Reshaping a nanobody against an NAD dependent epimerase/dehydratase

A loop phenylalanine, neighboring a helical patch of isoleucines and leucines, marks the site considered here on an NAD dependent epimerase/dehydratase family protein from Sphingobacteriaceae. The binder is a nanobody. All structures and binding effects below are computed predictions, not laboratory measurements.

Target sequence: MPYRVILVGASGLIGSNLLSELIRSEAISEILLVLRRSTGISNPKVKELILNFDELNTYSSEIQGDIIYSCLGTTKSETPDPALYRKIDLEYPLNLAKFGLQNGVSQFHIISSLGADAESSNSYLKLKGELEQELKKLNIPSLHIYQPSFLIGERKENRLADKIMKPISSLIDPLLIGPLKKYRSIKAADVAKVMLNQSIKDLKGTFIYPSIQIQELA

Starting nanobody: QVQLQESGGGLVQPGGSLTLSCAASGYSISEYDMGWFRQAPGKENEGVAAIFLVGDVITYADSVKGRFTISRDNAKDTVYLRMNSLKPEDTAIYYCASFDNDENYYHGLAYWGQGTQVTVSS

Co-folded model of the target and the binder:
């Protein structure tokens, strides 16, 4: 039976790859994009719900389907305000999961990070660890937490880009040998592929996928 | 405005020592992975050393292991590369960079410094 799915963060690196996978998959009948602005996409599977995420509760009855994929995230350079950063990376995904669960959503897929730990001294890893802990409390029938390392994709380079000939991952990954290989970069497209593939297996329980396991499953 | 500025390069004799500094402004380095990279004349850019947030992992290229030490001072927002037992093969422009992997909305973030020249010659 084809799934009705909900995707947030469709404009991001992982989210855009996942949207392409969802559109092509015969396992997916309907895609609800929850967005702040329209993408302009014209596809029979795709519907848009345009909203302000601070007002998500007023749209709670519209968060309906079988599976939610949350690819929401930001960077400190784009979102320097810590309170807004916390909303985007933690509060909005958590609220989406709560409303989806109330409406019968049975699977929730979330992008975390390798090294996520609610006790971390690093604010980013602490926030991702806290998100994981809060999601586990919700008794979601099928919870999938993906912990990628460095994502491969287009990166914005500074004014000296003509002196830097290679992506930063191609400079870093050769340093990561032996037991450090688990920290090597991972393609955003591979993360997206694994998210789809794991969702159609209809697994029950809580599953945590460190970066190396995502690579093995891709 | 985020900036990285390297300093401490120069001319040194083989066997000598230099310490490079990379000062960050406009952000806290404690929130980023940090690395040193270099480009020798006629060669491609290569990684030299890195400090990762995950597990506080420090790693080095084989060619500098045991001679170079990367460190950071979060209070000063500065990363260092202490270079001992320098060889002519270490001659290069050395670059500092910061990067992270939280880029679901954007195509990655890497800030690069302008570079500092290290020349090892008698």
């Amino acid at each position: 039976m084809p799934y009705r799915v909900i995707l947030v963060g469709a404009s991001g690196l992982i989210g855009s790859n996942l949207l392409s996978e969802l559109i092509r998959s015969e396992a997916i009948s309907e895609i609800l994009l929850v967005l702040r602005r329209s993408t302009g996409i014209s596809n029979p599977k795709v519907k848009e719900l345009i909203l302000n995420f601070d007002e998500l509760n007023t749209y709670s009855s519209e968060i309906q389907g079988d599976i939610i994929y949350s690819c929401l995230g930001t960077t400190k350079s784009e979102t320097p305000d810590p309170a807004l950063y916390r909303k985007i990376d933690l509060e909005y995904p958590l609220n989406l999961a709560k409303f989806g669960l109330q409406n019968g959503v049975s699977q929730f897929h979330i992008i975390s990070s390798l090294g996520a730990d609610a006790e971390s001294s690093n604010s980013y890893l602490k926030l991702k660890g806290e998100l994981e802990q809060e999601l586990k409390k919700l008794n979601i029938p099928s919870l999938h937490i993906y912990q990628p390392s460095f994502l491969i994709g287009e990166r914005k380079e500074n004014r000296l880009a003509d002196k830097i000939m290679k992506p930063i991952s191609s400079l870093i990954d050769p340093l990561l040998i032996g037991p450090l290989k688990k920290y090597r970069s991972i393609k955003a497209a591979d993360v997206a592929k694994v998210m789809l593939n794991q969702s159609i297996k209809d697994l029950k329980g809580t599953f945590i996928y460190p970066s190396i396991q995502i690579q093995e499953l891709a | 405005q985020v900036q990285l500025q390297e300093s401490g390069g120069g001319l040194v004799q083989p066997g000598g020592s230099l310490t490079l500094s990379c000062a960050a402004s406009g952000y806290s380095i404690s929130e980023y992975d940090m690395g040193w990279f270099r480009q020798a004349p006629g060669k491609e850019n290569e990684g030299v050393a890195a400090i990762f947030l995950v597990g506080d992992v420090i790693t080095y290229a084989d060619s500098v292991k045991g001679r170079f030490t990367i460190s950071r001072d979060n209070a000063k927002d500065t990363v260092y590369l202490r270079m001992n037992s320098l060889k002519p093969e270490d001659t290069a422009i050395y670059y500092c960079a910061s990067f992270d992997n939280d880029e679901n909305y954007y195509h990655g973030l890497a800030y690069w410094g302008q570079g500092t020249q290290v020349t090892v010659s008698s």

Numbering runs sequentially along each chain, without an antibody scheme. Target residues are labeled as such, and all others belong to the binder.

At the start, F99 in CDR3 and F52 in CDR2 both touch that phenylalanine, target F150. Framework residues F37 and W112 cover the patch formed by target I168, L171 and I172, while E31 in CDR1 meets the polar target K76, N122 and S123. Each mutant is made from, and compared with, the best design so far, called the parent sequence.

The first mutant combines Y32->F, T59->I, Y105->L and G108->S. Put simply, these substitutions are predicted to make the binder stick far less tightly. In the parent, T59 hydrogen bonds to the backbone of target L175, Y105 rests on target G73, and Y32 and G108 graze target K76 and K156, respectively. Isoleucine lacks threonine's hydroxyl, but the mutant cannot be placed reliably on the target, so no single substitution can be blamed. The starting design stays.

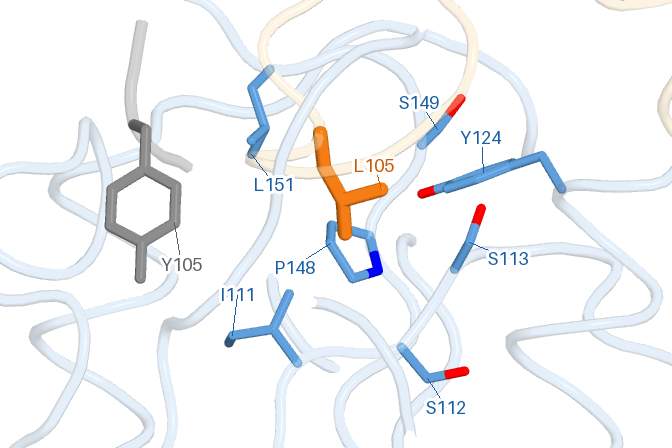
Y105->L laid onto the parent's pose near target I111, Y124 and L151, with the old side chain gray, the new one orange and target residues blue. Here and below, any dashes link polar atoms that lie close in one sampled model; a bond that most other predictions lack is treated as absent in the text.

Under G108->L alone, predicted binding is far worse. This CDR3 glycine only brushes target K156, yet with leucine no dependable binding arrangement emerges. The loop may need a backbone shape that glycine adopts easily, or there may be no room for a side chain. A residue with little contact can still matter greatly, and G108 is retained.

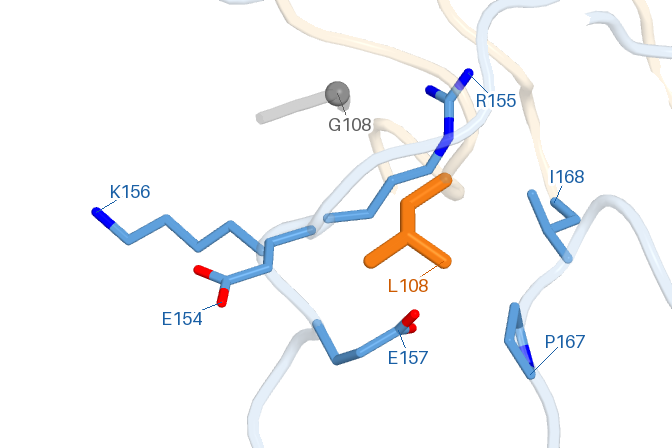
G108->L laid onto the parent's pose near target R155, K156, E157 and I168.

It seems that F99->W, placed in the parent sequence, is favorable to predicted binding. Tryptophan lies against the same target F150, I168 and I172 as phenylalanine does. Its larger ring plausibly covers this hydrophobic surface more fully, outweighing the loss of contact between D33 and target F150. This mutant becomes the parent.

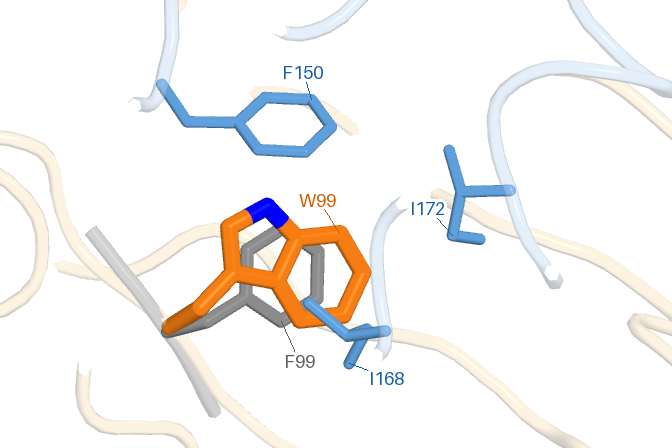
F99->W with target F150, I168 and I172.

After D102->T in CDR3, modelled binding remains comparable. Aspartate touches target T75 and Y124 and hydrogen bonds to target Y85, whereas threonine keeps only the contact with target Y124. The hydrogen bond apparently brings little net benefit, as can happen when a polar group must shed water to form one. The parent keeps D102.

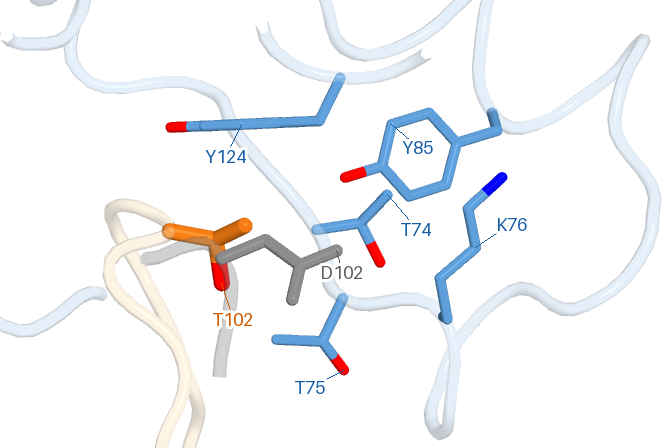
D102->T with target T75, Y85 and Y124.

Taken together, E31->G, F52->Y and A97->L are expected to make the binder hold the target far less tightly. Glycine gives up the hydrogen bonds from E31 to target N122 and S123. Y52 keeps target I172 and L176 but leaves target F150, and L97 presses on target I168 and I172, where alanine only grazes the former. The binder also shifts, separating F37 from target I168 and I172 and breaking the T59 hydrogen bond. Either a lost polar anchor or added bulk could be responsible. None of these substitutions is kept.

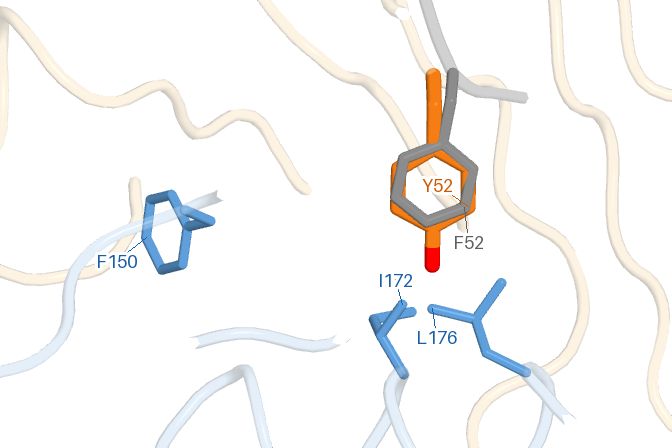
F52->Y with target F150, I172 and L176.

Under the CDR3 substitutions D100->E, E103->S and H107->G, computed binding is better. D100 has no lasting contact, but glutamate, one carbon longer, reaches target T75 and hydrogen bonds to the backbone and side chain of target S77. S103 brushes target T75 and L151 in place of an unengaged glutamate, and G107 surrenders histidine's hydrogen bond to target E78. The added reach at position 100 is a plausible explanation, though it is not tested alone. All three enter the parent sequence.

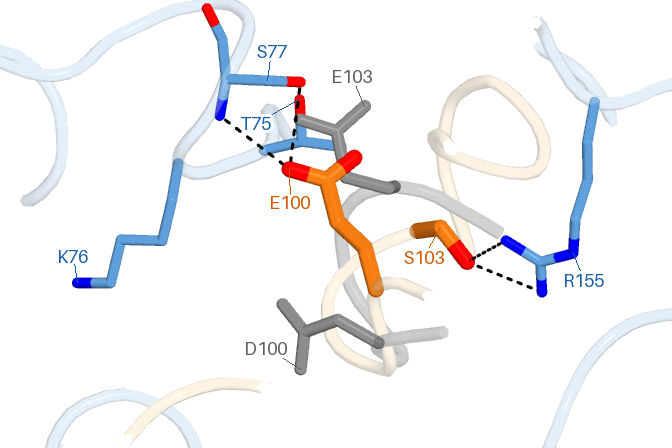
E103->S and D100->E with target T75, K76, S77 and R155.

The combination of L53->I, Y106->R, L109->K and A110->T appears favorable to predicted binding. I53 settles against target N122 and L125, and K109 against target S77 and K156, where both leucines make only glancing contact. T110 trades alanine's contact with target I168 for target E157 and a hydrogen bond between its backbone and that of target K156. R106, like the tyrosine, stays loosely engaged.

Elsewhere, E31 and E100 gain hydrogen bonds to the backbones of target S123 and K76, respectively, while V54 and V57 lose some packing. The benefit may come from a closer fit along the target's polar loops, and all four substitutions are carried forward.

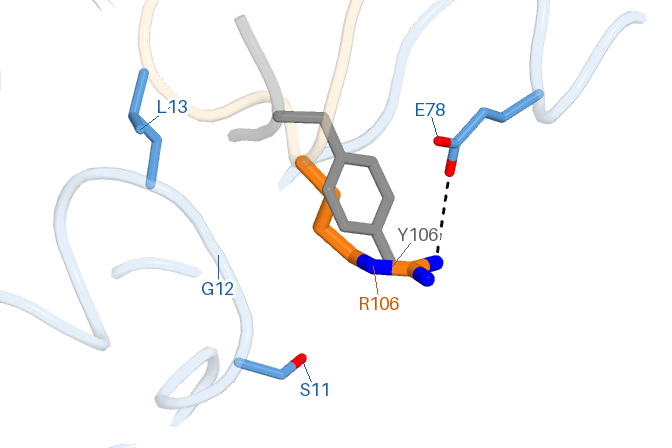
Y106->R with target S11, G12, L13 and E78.

After A50->G, V54->Y, V57->Y and T59->S in CDR2, modelled binding deteriorates. Both tyrosines keep the valines' contact with target Y183, and Y57 adds target L180, but Y54 loses target G115. S59 preserves the hydrogen bond to target L175 yet lets go of target L176, suggesting a role for threonine's methyl group. Position 50 is marginal either way, and S30 and N104 lose hydrogen bonds. Larger rings do not guarantee a better fit, and the parent stands.

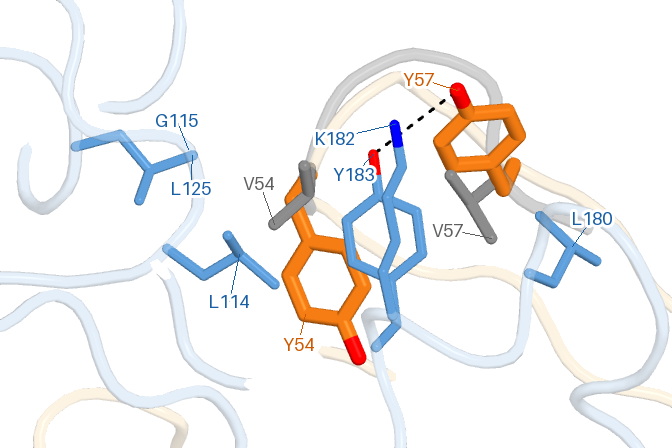
V54->Y and V57->Y with target L114, G115, L180 and Y183.

Put simply, G55->D with N101->Y is predicted to leave the binder sticking much as before. D55 hydrogen bonds to target Y183, where glycine has no steady partner. Y101 exchanges a backbone hydrogen bond to target Y124 for packing against target Y124, S149 and F150. F52 regains target F150, but I53 loses its packing and E31 its bond to the backbone of target S123. Gains and losses seem to cancel, and neither substitution is adopted.

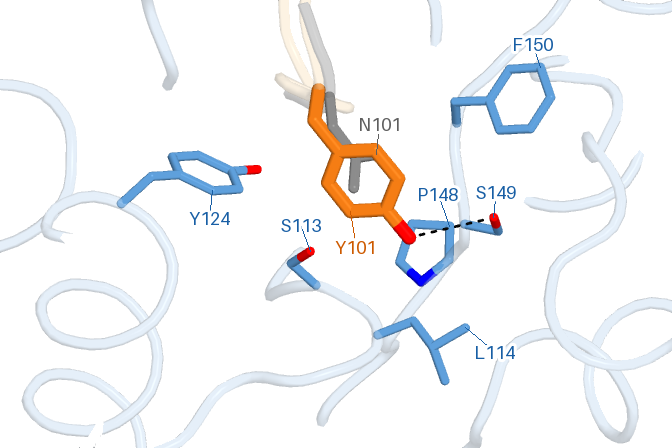
N101->Y with target Y124, S149 and F150.

Under F52->H, D102->E, Y105->M and G108->E, predicted binding is far worse. In the parent, F52 meets target I172 and L176, D102 and Y105 touch target T75, and the Y105 backbone bonds to that of target L13. The mutant yields no trustworthy complex for comparison. Losing G108 is a reasonable suspect, given the effect of leucine there, although the other substitutions may contribute. The parent is unchanged.

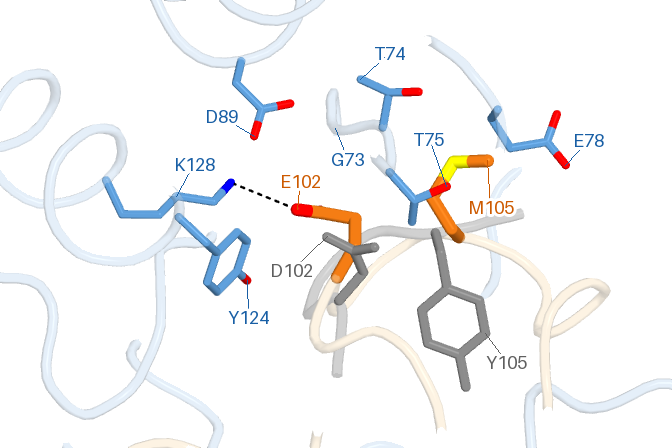
Y105->M and D102->E with target G73, T75, D89 and Y124.

It seems that F52->L and Y105->S, placed together in the parent sequence, favor computed binding. L52 keeps target L176 and releases target I172. S105 loses the ring's contact with target T75 but retains the backbone hydrogen bond to target L13. Meanwhile V54 gains target L114, V57 gains target L180, and the N45 backbone bonds to target K166, as S30 loses its bond to target N122. Smaller side chains may let the surrounding interface settle better. This pair joins the parent.

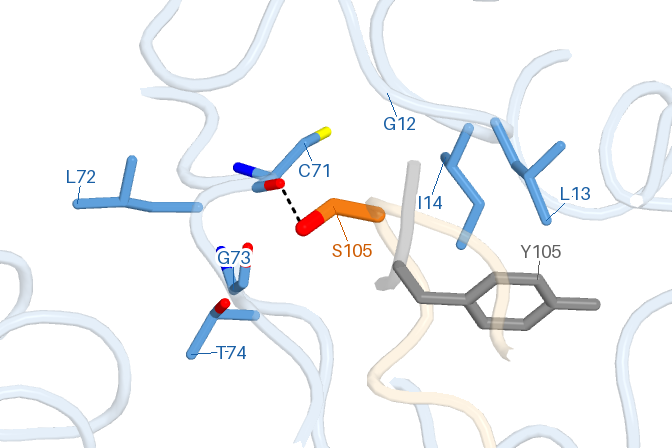
Y105->S with target G12, L13, I14 and G73.

Following Y32->Q, T59->N and T110->S, expected binding weakens. Q32 loses tyrosine's contact with target K76. N59 still hydrogen bonds to the backbone of target L175, but rests on target L180 instead of target L175 and L176. S110 swaps packing on target I168 for a hydrogen bond to target E157. E31 gains a salt bridge to target K76, while E100 loses its bond there and Y95 leaves target L160. The new polar contacts apparently fail to repay the lost packing, and the mutant is set aside.

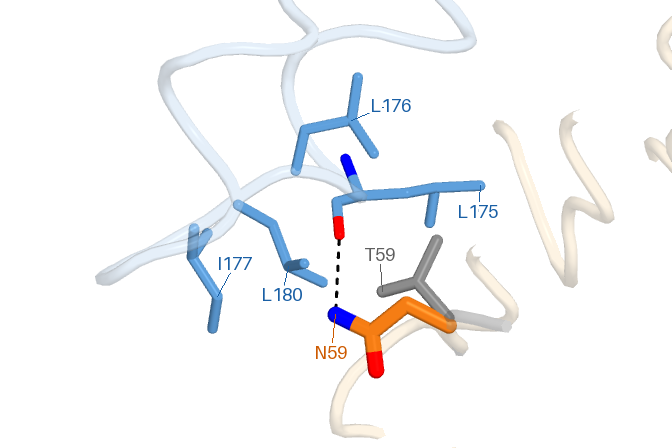
T59->N with target L175, L176, I177 and L180.

In short, L52->I with R106->S is predicted to make the binder stick about as tightly as before. Isoleucine meets target L176 just as leucine does, and serine, like arginine, only skims target L13 and E78. Position 52 seems to accept either aliphatic shape, and the charge at 106 looks dispensable. The parent keeps L52 and R106.

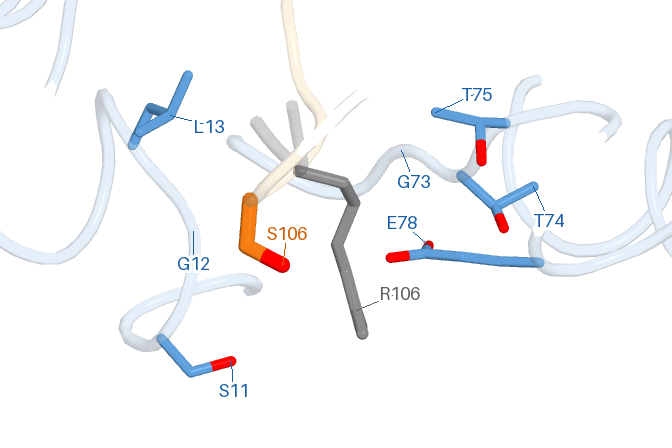
R106->S with target S11, G12, L13 and E78.

Under E31->P and V54->A, modelled binding is worse. Proline still touches target K76 but loses glutamate's hydrogen bonds to target S123. Alanine keeps target Y183 but falls short of target L114 and L125, which valine reaches. Framework contacts at E44, N45 and Y95 also rearrange. Either substitution could account for the decline, and neither is kept.

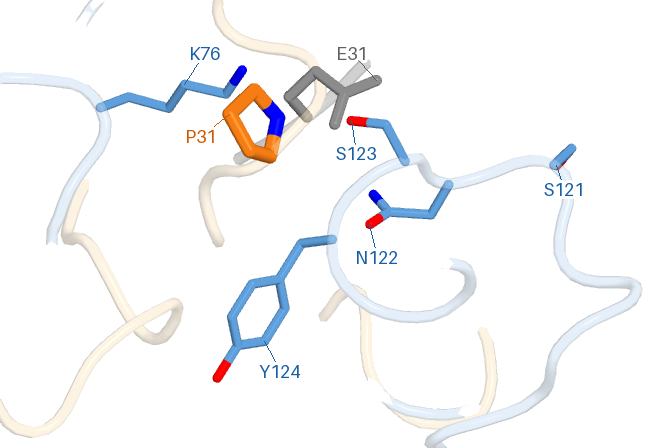
E31->P with target K76, N122 and S123.

The set I53->V, V54->I, R106->Y and K109->F appears inconsequential for predicted binding. V53 retains target N122, and I54 holds target L114 and Y183 while losing target L125. Y106 sits more closely than arginine on target S11 and G12. F109 exchanges target S77 for target K156, E157 and N158, and the backbones of G108 and T110 bond to that of target K156. The contacts do not explain why these additions bring no gain. The parent sequence stays.

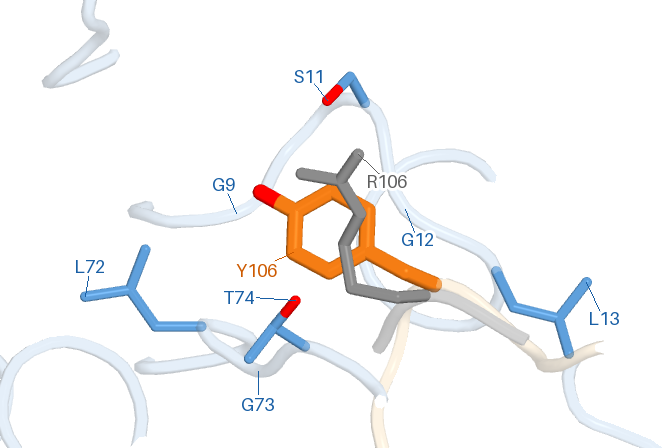
R106->Y with target S11, G12 and L13.

The best design overall carries F52->L, L53->I, F99->W, D100->E, E103->S, Y105->S, Y106->R, H107->G, L109->K and A110->T. It is predicted to bind far better than the starting nanobody, and its interface is modelled with confidence.

Final nanobody: QVQLQESGGGLVQPGGSLTLSCAASGYSISEYDMGWFRQAPGKENEGVAAILIVGDVITYADSVKGRFTISRDNAKDTVYLRMNSLKPEDTAIYYCASWENDSNSRGGKTYWGQGTQVTVSS

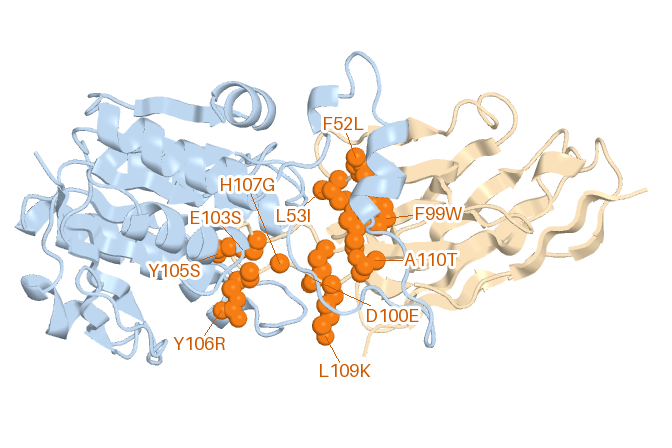
The whole final complex, with the target pale blue, the binder pale orange and side chains that differ from the start shown as orange spheres.

For this target, the predictions favor a hydrophobic center with polar contacts alongside it. Tryptophan at 99, the only substitution shown to help on its own, covers target F150, I168 and I172, with F37 and W112 on the same helical patch. CDR2 does best with modest aliphatic side chains at 52, 53, 54 and 57, and with threonine at 59, which both packs and hydrogen bonds at target L175.

On the polar side, the favored design has glutamate at 31 reaching target S123, and glutamate at 100 reaching target K76 and S77. Serines suit 103, which finally bonds to target T74 and D89, and 105, whose backbone pairs with target L13. These preferences, like those in CDR2, are inferred from grouped substitutions. Position 106 seems tolerant, and 102 accepts threonine.

Above all, the predictions favor keeping glycine at 108, since every mutant that replaces it fares far worse. More tentatively, they argue against removing the E31 carboxylate, replacing T59, putting a polar ring at 52, or making 54 much larger or smaller. Extra contacts alone are no reason to keep a substitution, because what the rest of the interface gives up can matter just as much.